Fitting a nanobody to an HxlR-type helix-turn-helix protein

How can one binder hold both a largely polar loop and a greasy patch on neighbouring helices? The loop offers hydrogen bonds and charge, while the patch offers nonpolar surface to bury. This site on an HTH hxlR-type domain-containing protein poses both problems. All structures and outcomes here are computed rather than measured, so real binding may differ.

Target sequence: MGIETQSQVHRSIDPAAADAIFQTLSARWVLHILVALSKDDLRFTCLRREIPSISANVLTVRLRELEAACLVSRTTSPPPDSYQLYGLGPLAHGLRPALQHLEQWRIQLGVFGKT

Starting nanobody: QVQLVESGGGSVQAGGSLRLSCAASGNTSGIYEMGWFRQAPGKEREGVAALVTGLRITYYADSVKGRFTVSLDNAKNTVYLQMNSLKPEDTALYYCAALLSFSGNEYVLPEEYDYWGQGTQVTVSA

Predicted starting complex, target first:
């Protein structure tokens, strides 16, 4: 006999919220950015190098949107260099294994922006 | 280093309402989820509600669904628990907690959480 009436909190997500997550992940360049950050925390210029076809303006906009969604985090390295470093945000940490599988699949297919 | 301070507890008659606050300070940008827990005398600490930051996804224990609402004010780094239609069974010490790294657990469990407040007492009289 289950103890369904006990005060257990189940992490059962509303289908509409699940759809919103997928809409965010499917926006142009988002998967490229997340896959790159799944491997290492990167500076802006390093991200551009990982995604050669993205413009600086588009990358800036996408990073701001992803930070707002907690999919990307930005930290500042300590002095003296004090540079900005991008990484996976709290919402994206559980996604890392899937992002790494996407990277492996992408490598196998040869569909990359590097030249 | 996250510090959590609960407030808003007190005594109320059954059917009443209270709003608990949990002010977070320190390095709060890394928080994945905020949780509310409670512990009645002689019982184990149990989950009440949780809120995933960013998308503000919320979860509730079945015993409080429809009566309690968790919310977040990012500007104040403060999580709230609005408790309506209170019952004597809701009498407990209520804790706020923060989870930094989600490990995929299907249920909200106290042992997952990294930082804890000291608790605020809620007493509901018949």

Numbering runs sequentially along each chain, without an antibody scheme. Initially, the nanobody's CDR3 loop follows target residues Gln8 to Arg11, while CDR1 and CDR2 reach the helices. Each trial mutates the template, meaning the best nanobody so far, and is compared with it.

What follows from mutating Gly54 to Leu and Leu55 to Ser? In CDR2, Gly54 grazes target Ala69 and Cys70, and Leu55 rests against target Ile21 and Leu91. Predicted affinity falls. No reliable pose emerges, but lost nonpolar contact at 55 or crowding at 54 could be responsible.

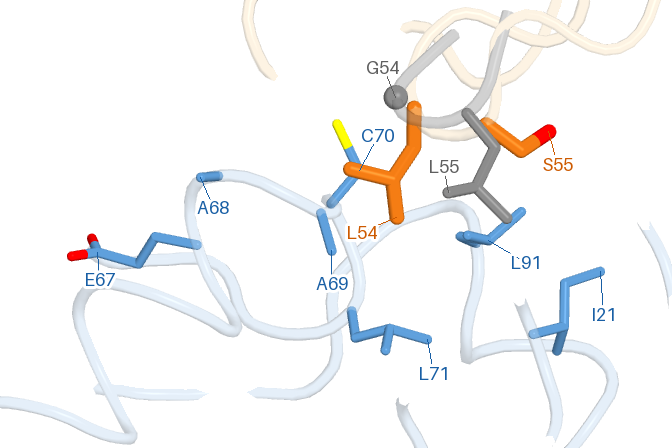
Gly54 to Leu and Leu55 to Ser are overlaid on the template's pose, with old side chains gray, new ones orange, and target residues, including Ile21, Ala69, Cys70 and Leu91, blue. Here and below, any dashes link polar atoms that lie close in one sampled model; the text counts only contacts that most of the models share.

How do Ser29 to Ile, Tyr59 to Leu and Glu112 to Pro fare? Ser29 in CDR1 brushes target Pro90, Tyr59 in CDR2 lies against target Arg11 and Ser12, and Glu112 in CDR3 forms a salt bridge with that arginine. Computed binding goes down. The new contacts are uncertain, though leucine may be a poor substitute for a flat ring beside arginine.

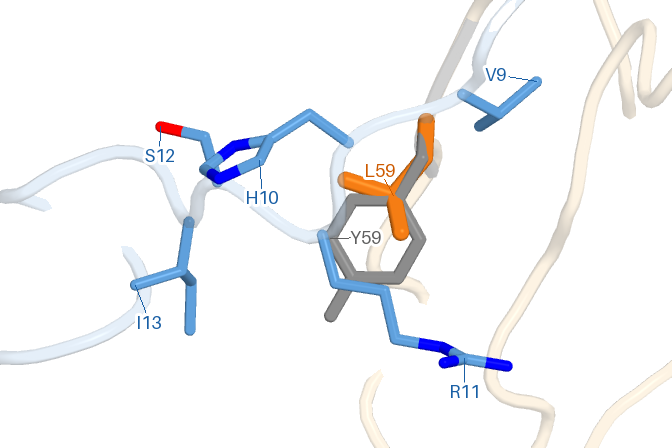
Tyr59 to Leu is overlaid on the template's pose near target Arg11 and Ser12.

What if Leu55 goes to Gly and Tyr107 to Arg? Leu55 meets the helical patch, while Tyr107 in CDR3 contacts target Gln8 and His10 and makes a backbone hydrogen bond to target Arg11. The variant scores below the template. Its placement is unclear, but glycine removes a nonpolar side chain, and the added arginine might repel the target's own.

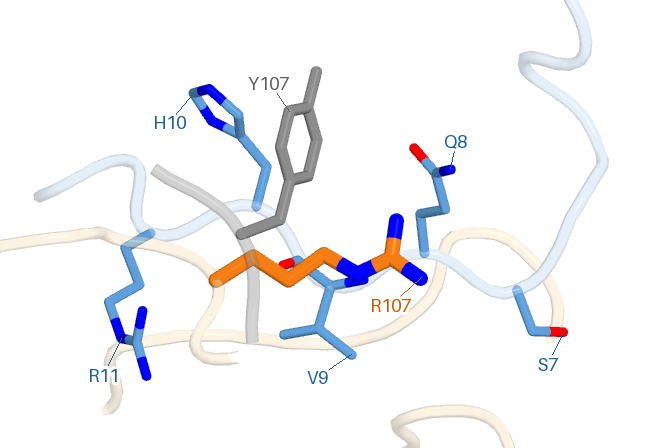
Tyr107 to Arg is overlaid on the template's pose beside target Gln8, His10 and Arg11.

What comes of Tyr59 to His, Phe102 to Thr and Val108 to Glu? All three original residues touch target Arg11, and Val108 in CDR3 also pairs backbone to backbone with target Val9. Predicted affinity drops. With no dependable structure, one can only infer that the loop prefers less polar neighbours.

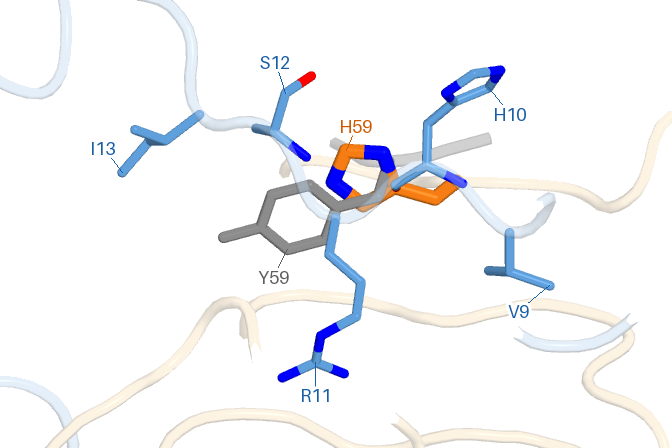
Tyr59 to His appears with target Arg11, Ser12 and Ile13.

What happens with Gly30 to Met, Thr53 to Phe and Glu112 to Arg? Gly30 in CDR1 skims target Pro90, Thr53 in CDR2 skims target Cys70, and Glu112 pairs with target Arg11. Computed binding goes up, and this variant becomes the template. Met30 still only grazes target Pro90, and Phe53 lightly touches target Cys70 and Leu91. Arg112 has no steady partner, and nanobody Tyr107 loses its backbone hydrogen bond. These contacts do not explain the gain, but the salt bridge from 112 appears dispensable.

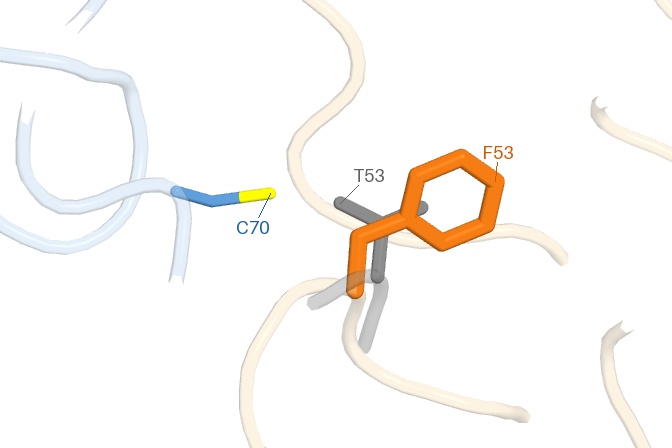
Thr53 to Phe is shown beside target Cys70.

How does this template respond to Tyr32 to Gly and Tyr107 to Leu? Tyr32 in CDR1 covers target Pro90 and Leu91, and Tyr107 lies along target Gln8 and His10. Predicted affinity falls sharply. The pose is unresolved, though removing a broad ring from each half of the interface plausibly costs packing.

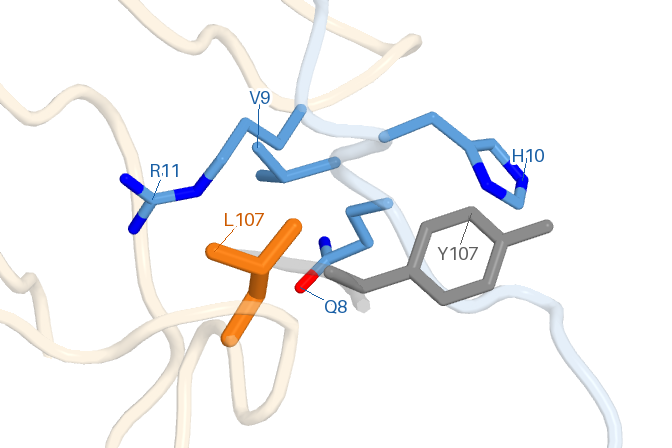
Tyr107 to Leu is drawn with target Gln8 through Arg11.

What is the effect of Gly54 to Val, Val108 to Trp and Tyr113 to Glu? Gly54 lightly meets target Ala68 through Cys70, Val108 sits against target Val9 and Arg11, and Tyr113 in CDR3 brushes that arginine. This design scores far below the template. It cannot be placed with confidence, perhaps because the larger residues at 54 and 108 lack room.

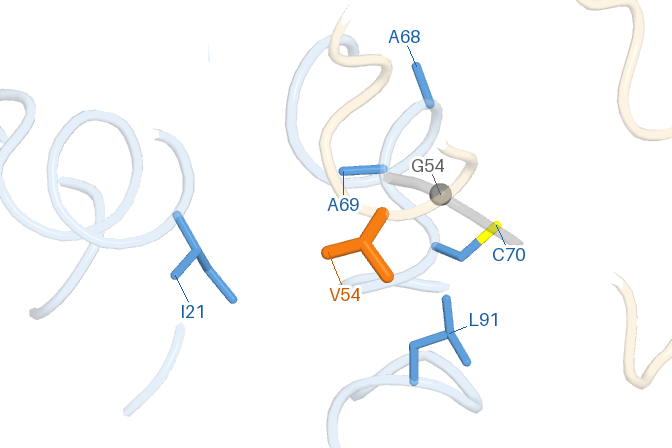
Gly54 to Val appears near target Ala68, Ala69 and Cys70.

Where do Tyr32 to Leu, Leu55 to Ile and Phe102 to Val lead? Tyr32 and Leu55 share target Leu91, while Phe102 in CDR3 leans on target Arg11. Computed binding goes down steeply. No trustworthy contacts are available, but every replacement is nonpolar, which suggests that shape matters as well as greasiness.

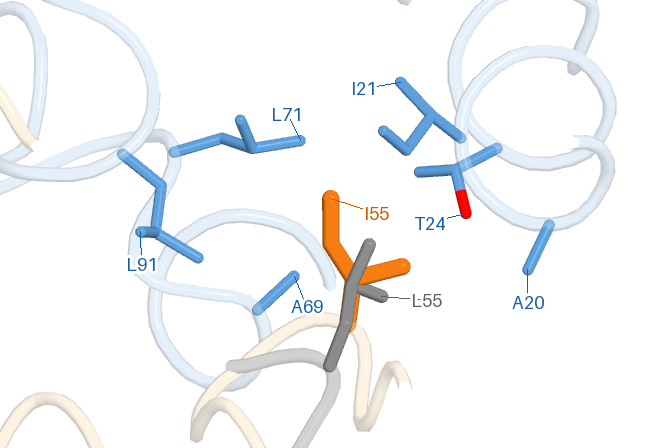
Leu55 to Ile is shown among target Ala20, Ile21, Thr24 and Leu91.

What about Ser29 to Gly, Leu55 to Val and Glu106 to Ser? Ser29 grazes target Pro90, and Leu55 contacts target Ile21 and Leu91. Glu106 in CDR3 lies against target His10, hydrogen bonds to it, and pairs backbones with target Arg11. Predicted affinity falls. The arrangement is uncertain, but the shorter side chains at 55 and 106 may fail to reach their partners.

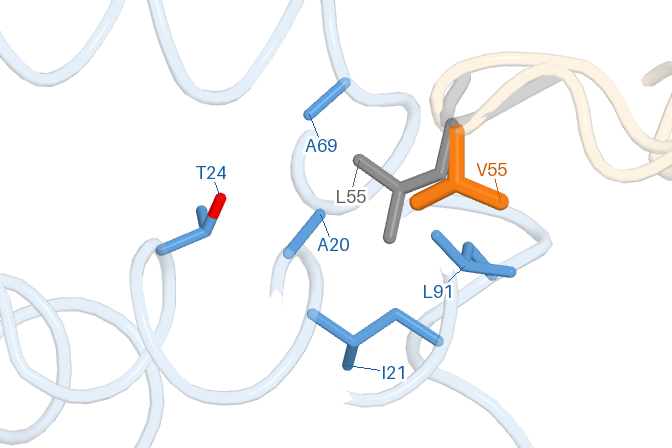
Leu55 to Val is drawn with target Ile21, Thr24 and Leu91.

How does the nanobody take Leu55 to Gln, Tyr59 to His and Asn105 to Gln? Leu55 occupies the helical patch, Tyr59 flanks target Arg11 and Ser12, and Asn105 in CDR3 has a backbone hydrogen bond to that arginine. The result scores well below the template. No clear pose is found. A polar amide may suit the patch poorly, and histidine at 59 has now featured in two losses, though never alone.

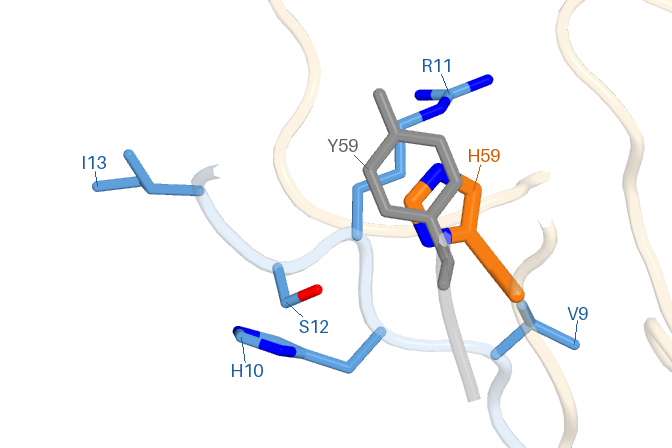
Tyr59 to His is pictured alongside target Val9 through Ile13.

What results from Ile57 to Ala, Glu106 to Lys and Tyr113 to Glu? Ile57 in CDR2 presses on target Ile13, Glu106 bonds to target His10 and Arg11, and Tyr113 just reaches the latter. There is a large fall in predicted affinity. Without a settled pose, lost packing at 57 and reversed charge at 106 remain only candidate causes.

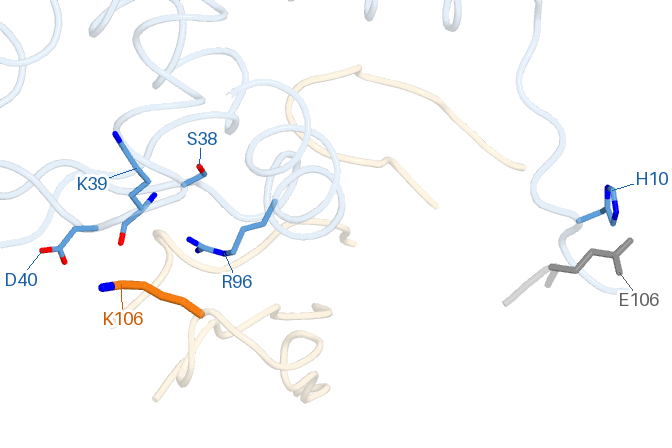
Glu106 to Lys is overlaid on the template's pose, with target His10, Lys39, Asp40 and Arg96.

What if Met30 returns to Gly and Phe53 to Thr, while Glu106 goes to Pro? Met30 brushes target Pro90, Phe53 brushes target Cys70 and Leu91, and Glu106 holds target His10 and Arg11. Computed binding declines. The geometry is in doubt. Proline lacks both a carboxylate and a backbone NH and may disturb the loop pairing, but the reversions could also contribute.

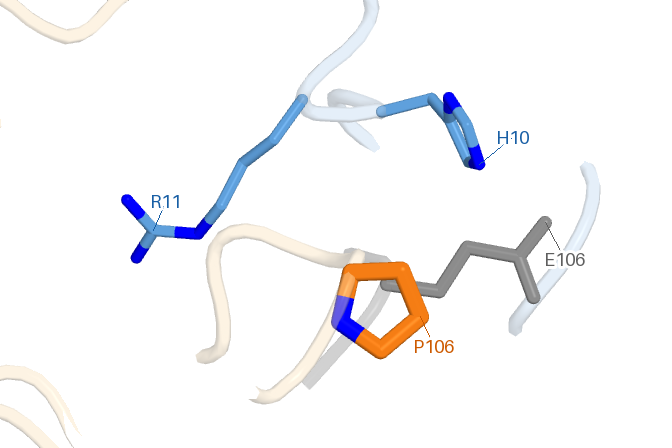
Glu106 to Pro appears beside target His10 and Arg11.

How do Tyr59 to Phe, Asn105 to Phe and Val108 to Leu compare with the template? All three positions engage target Arg11, with Tyr59 also touching target Ser12 and Val108 target Val9. The variant scores far below it. Its contacts cannot be read reliably, but the missing hydroxyl at 59 or extra bulk at 108 might upset a close fit.

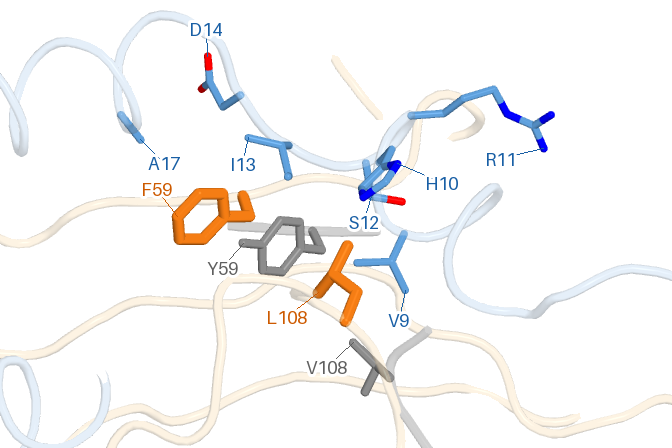
Tyr59 to Phe and Val108 to Leu are shown with target Val9 through Asp14.

What do Leu55 to Glu, Asn105 to Thr and Tyr113 to His bring? Leu55 rests on target Ile21 and Leu91, while Asn105 bonds to target Arg11 and Tyr113 skims it. Predicted affinity falls a long way. No firm pose supports an explanation, although burying a charge among nonpolar residues is generally costly.

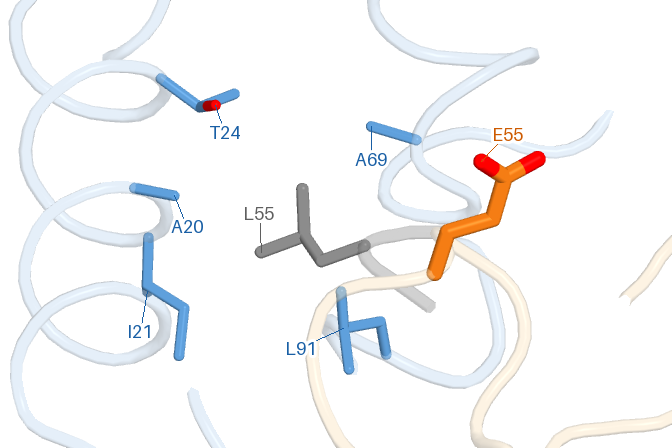
Leu55 to Glu is overlaid on the template's pose near target Ile21, Ala69 and Leu91.

What follows Ser29 to Ile, Tyr32 to Arg and Phe53 to Trp? Tyr32 lies on target Pro90 and Leu91, with Ser29 grazing the proline and Phe53 the leucine and target Cys70. Computed binding goes down markedly. The placement is doubtful, but a flexible, charged arginine probably covers this surface less well than a ring.

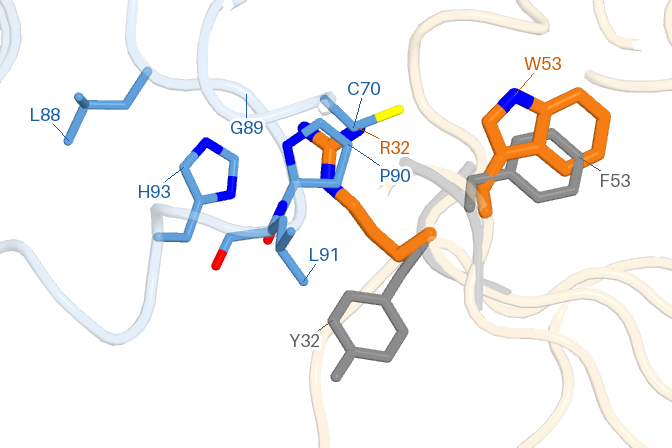
Tyr32 to Arg and Phe53 to Trp are overlaid on the template's pose by target Cys70, Pro90 and Leu91.

What comes of Leu55 to Phe and Asn105 to Tyr? Leu55 touches target Ile21 and Leu91, and Asn105 makes its backbone hydrogen bond to target Arg11. Predicted affinity rises sharply, and both mutations are kept. Phe55 retains leucine's partners and adds target Ala20, Thr24, Ala69 and Leu71, whereas Tyr105 only grazes the arginine. Elsewhere in the nanobody, Val52 settles against target Leu91 and Tyr107 regains its backbone hydrogen bond. The ring at 55 probably fills a hollow that leucine only partly occupied, though neither mutation was tested alone.

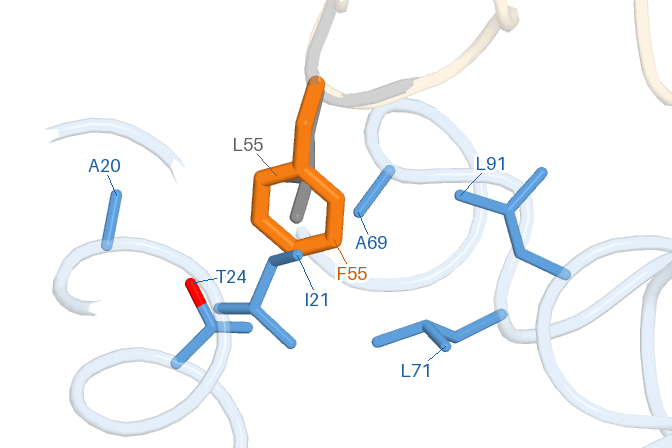
Leu55 to Phe is drawn among target Ala20, Ile21, Thr24, Ala69, Leu71 and Leu91.

This variant is the best overall, carrying Gly30 to Met, Thr53 to Phe, Leu55 to Phe, Asn105 to Tyr and Glu112 to Arg. It scores far above the start, and its predicted interface is moderately confident.

Final nanobody: QVQLVESGGGSVQAGGSLRLSCAASGNTSMIYEMGWFRQAPGKEREGVAALVFGFRITYYADSVKGRFTVSLDNAKNTVYLQMNSLKPEDTALYYCAALLSFSGYEYVLPERYDYWGQGTQVTVSA

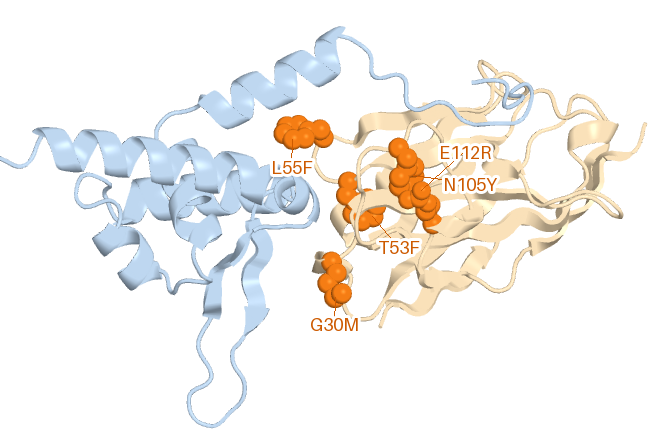
The final complex shows the target in pale blue and the nanobody in pale orange, with side chains that differ from the start as orange spheres.

On the helices, the predictions favor broad nonpolar contact: nanobody Phe55 amid target Ile21, Leu71 and Leu91, supported by nanobody Val52 and the ring of Tyr32. Along the loop, they favor backbone hydrogen bonds from nanobody Glu106, Tyr107 and a compact Val108, with the glutamate also bonding to target His10 and nanobody Ile57 meeting target Ile13. Target Arg11 is held by the rings of nanobody Tyr59 and Phe102 and a salt bridge from Glu33, while a second acid at 112 seems unnecessary.

The predictions disfavor small, beta-branched or polar residues at nanobody position 55, added bulk at 54 or 108, and replacement of Glu106 or the aromatic residues at 32, 59, 102 and 107. Because mutations always came in groups, each of these preferences is an inference.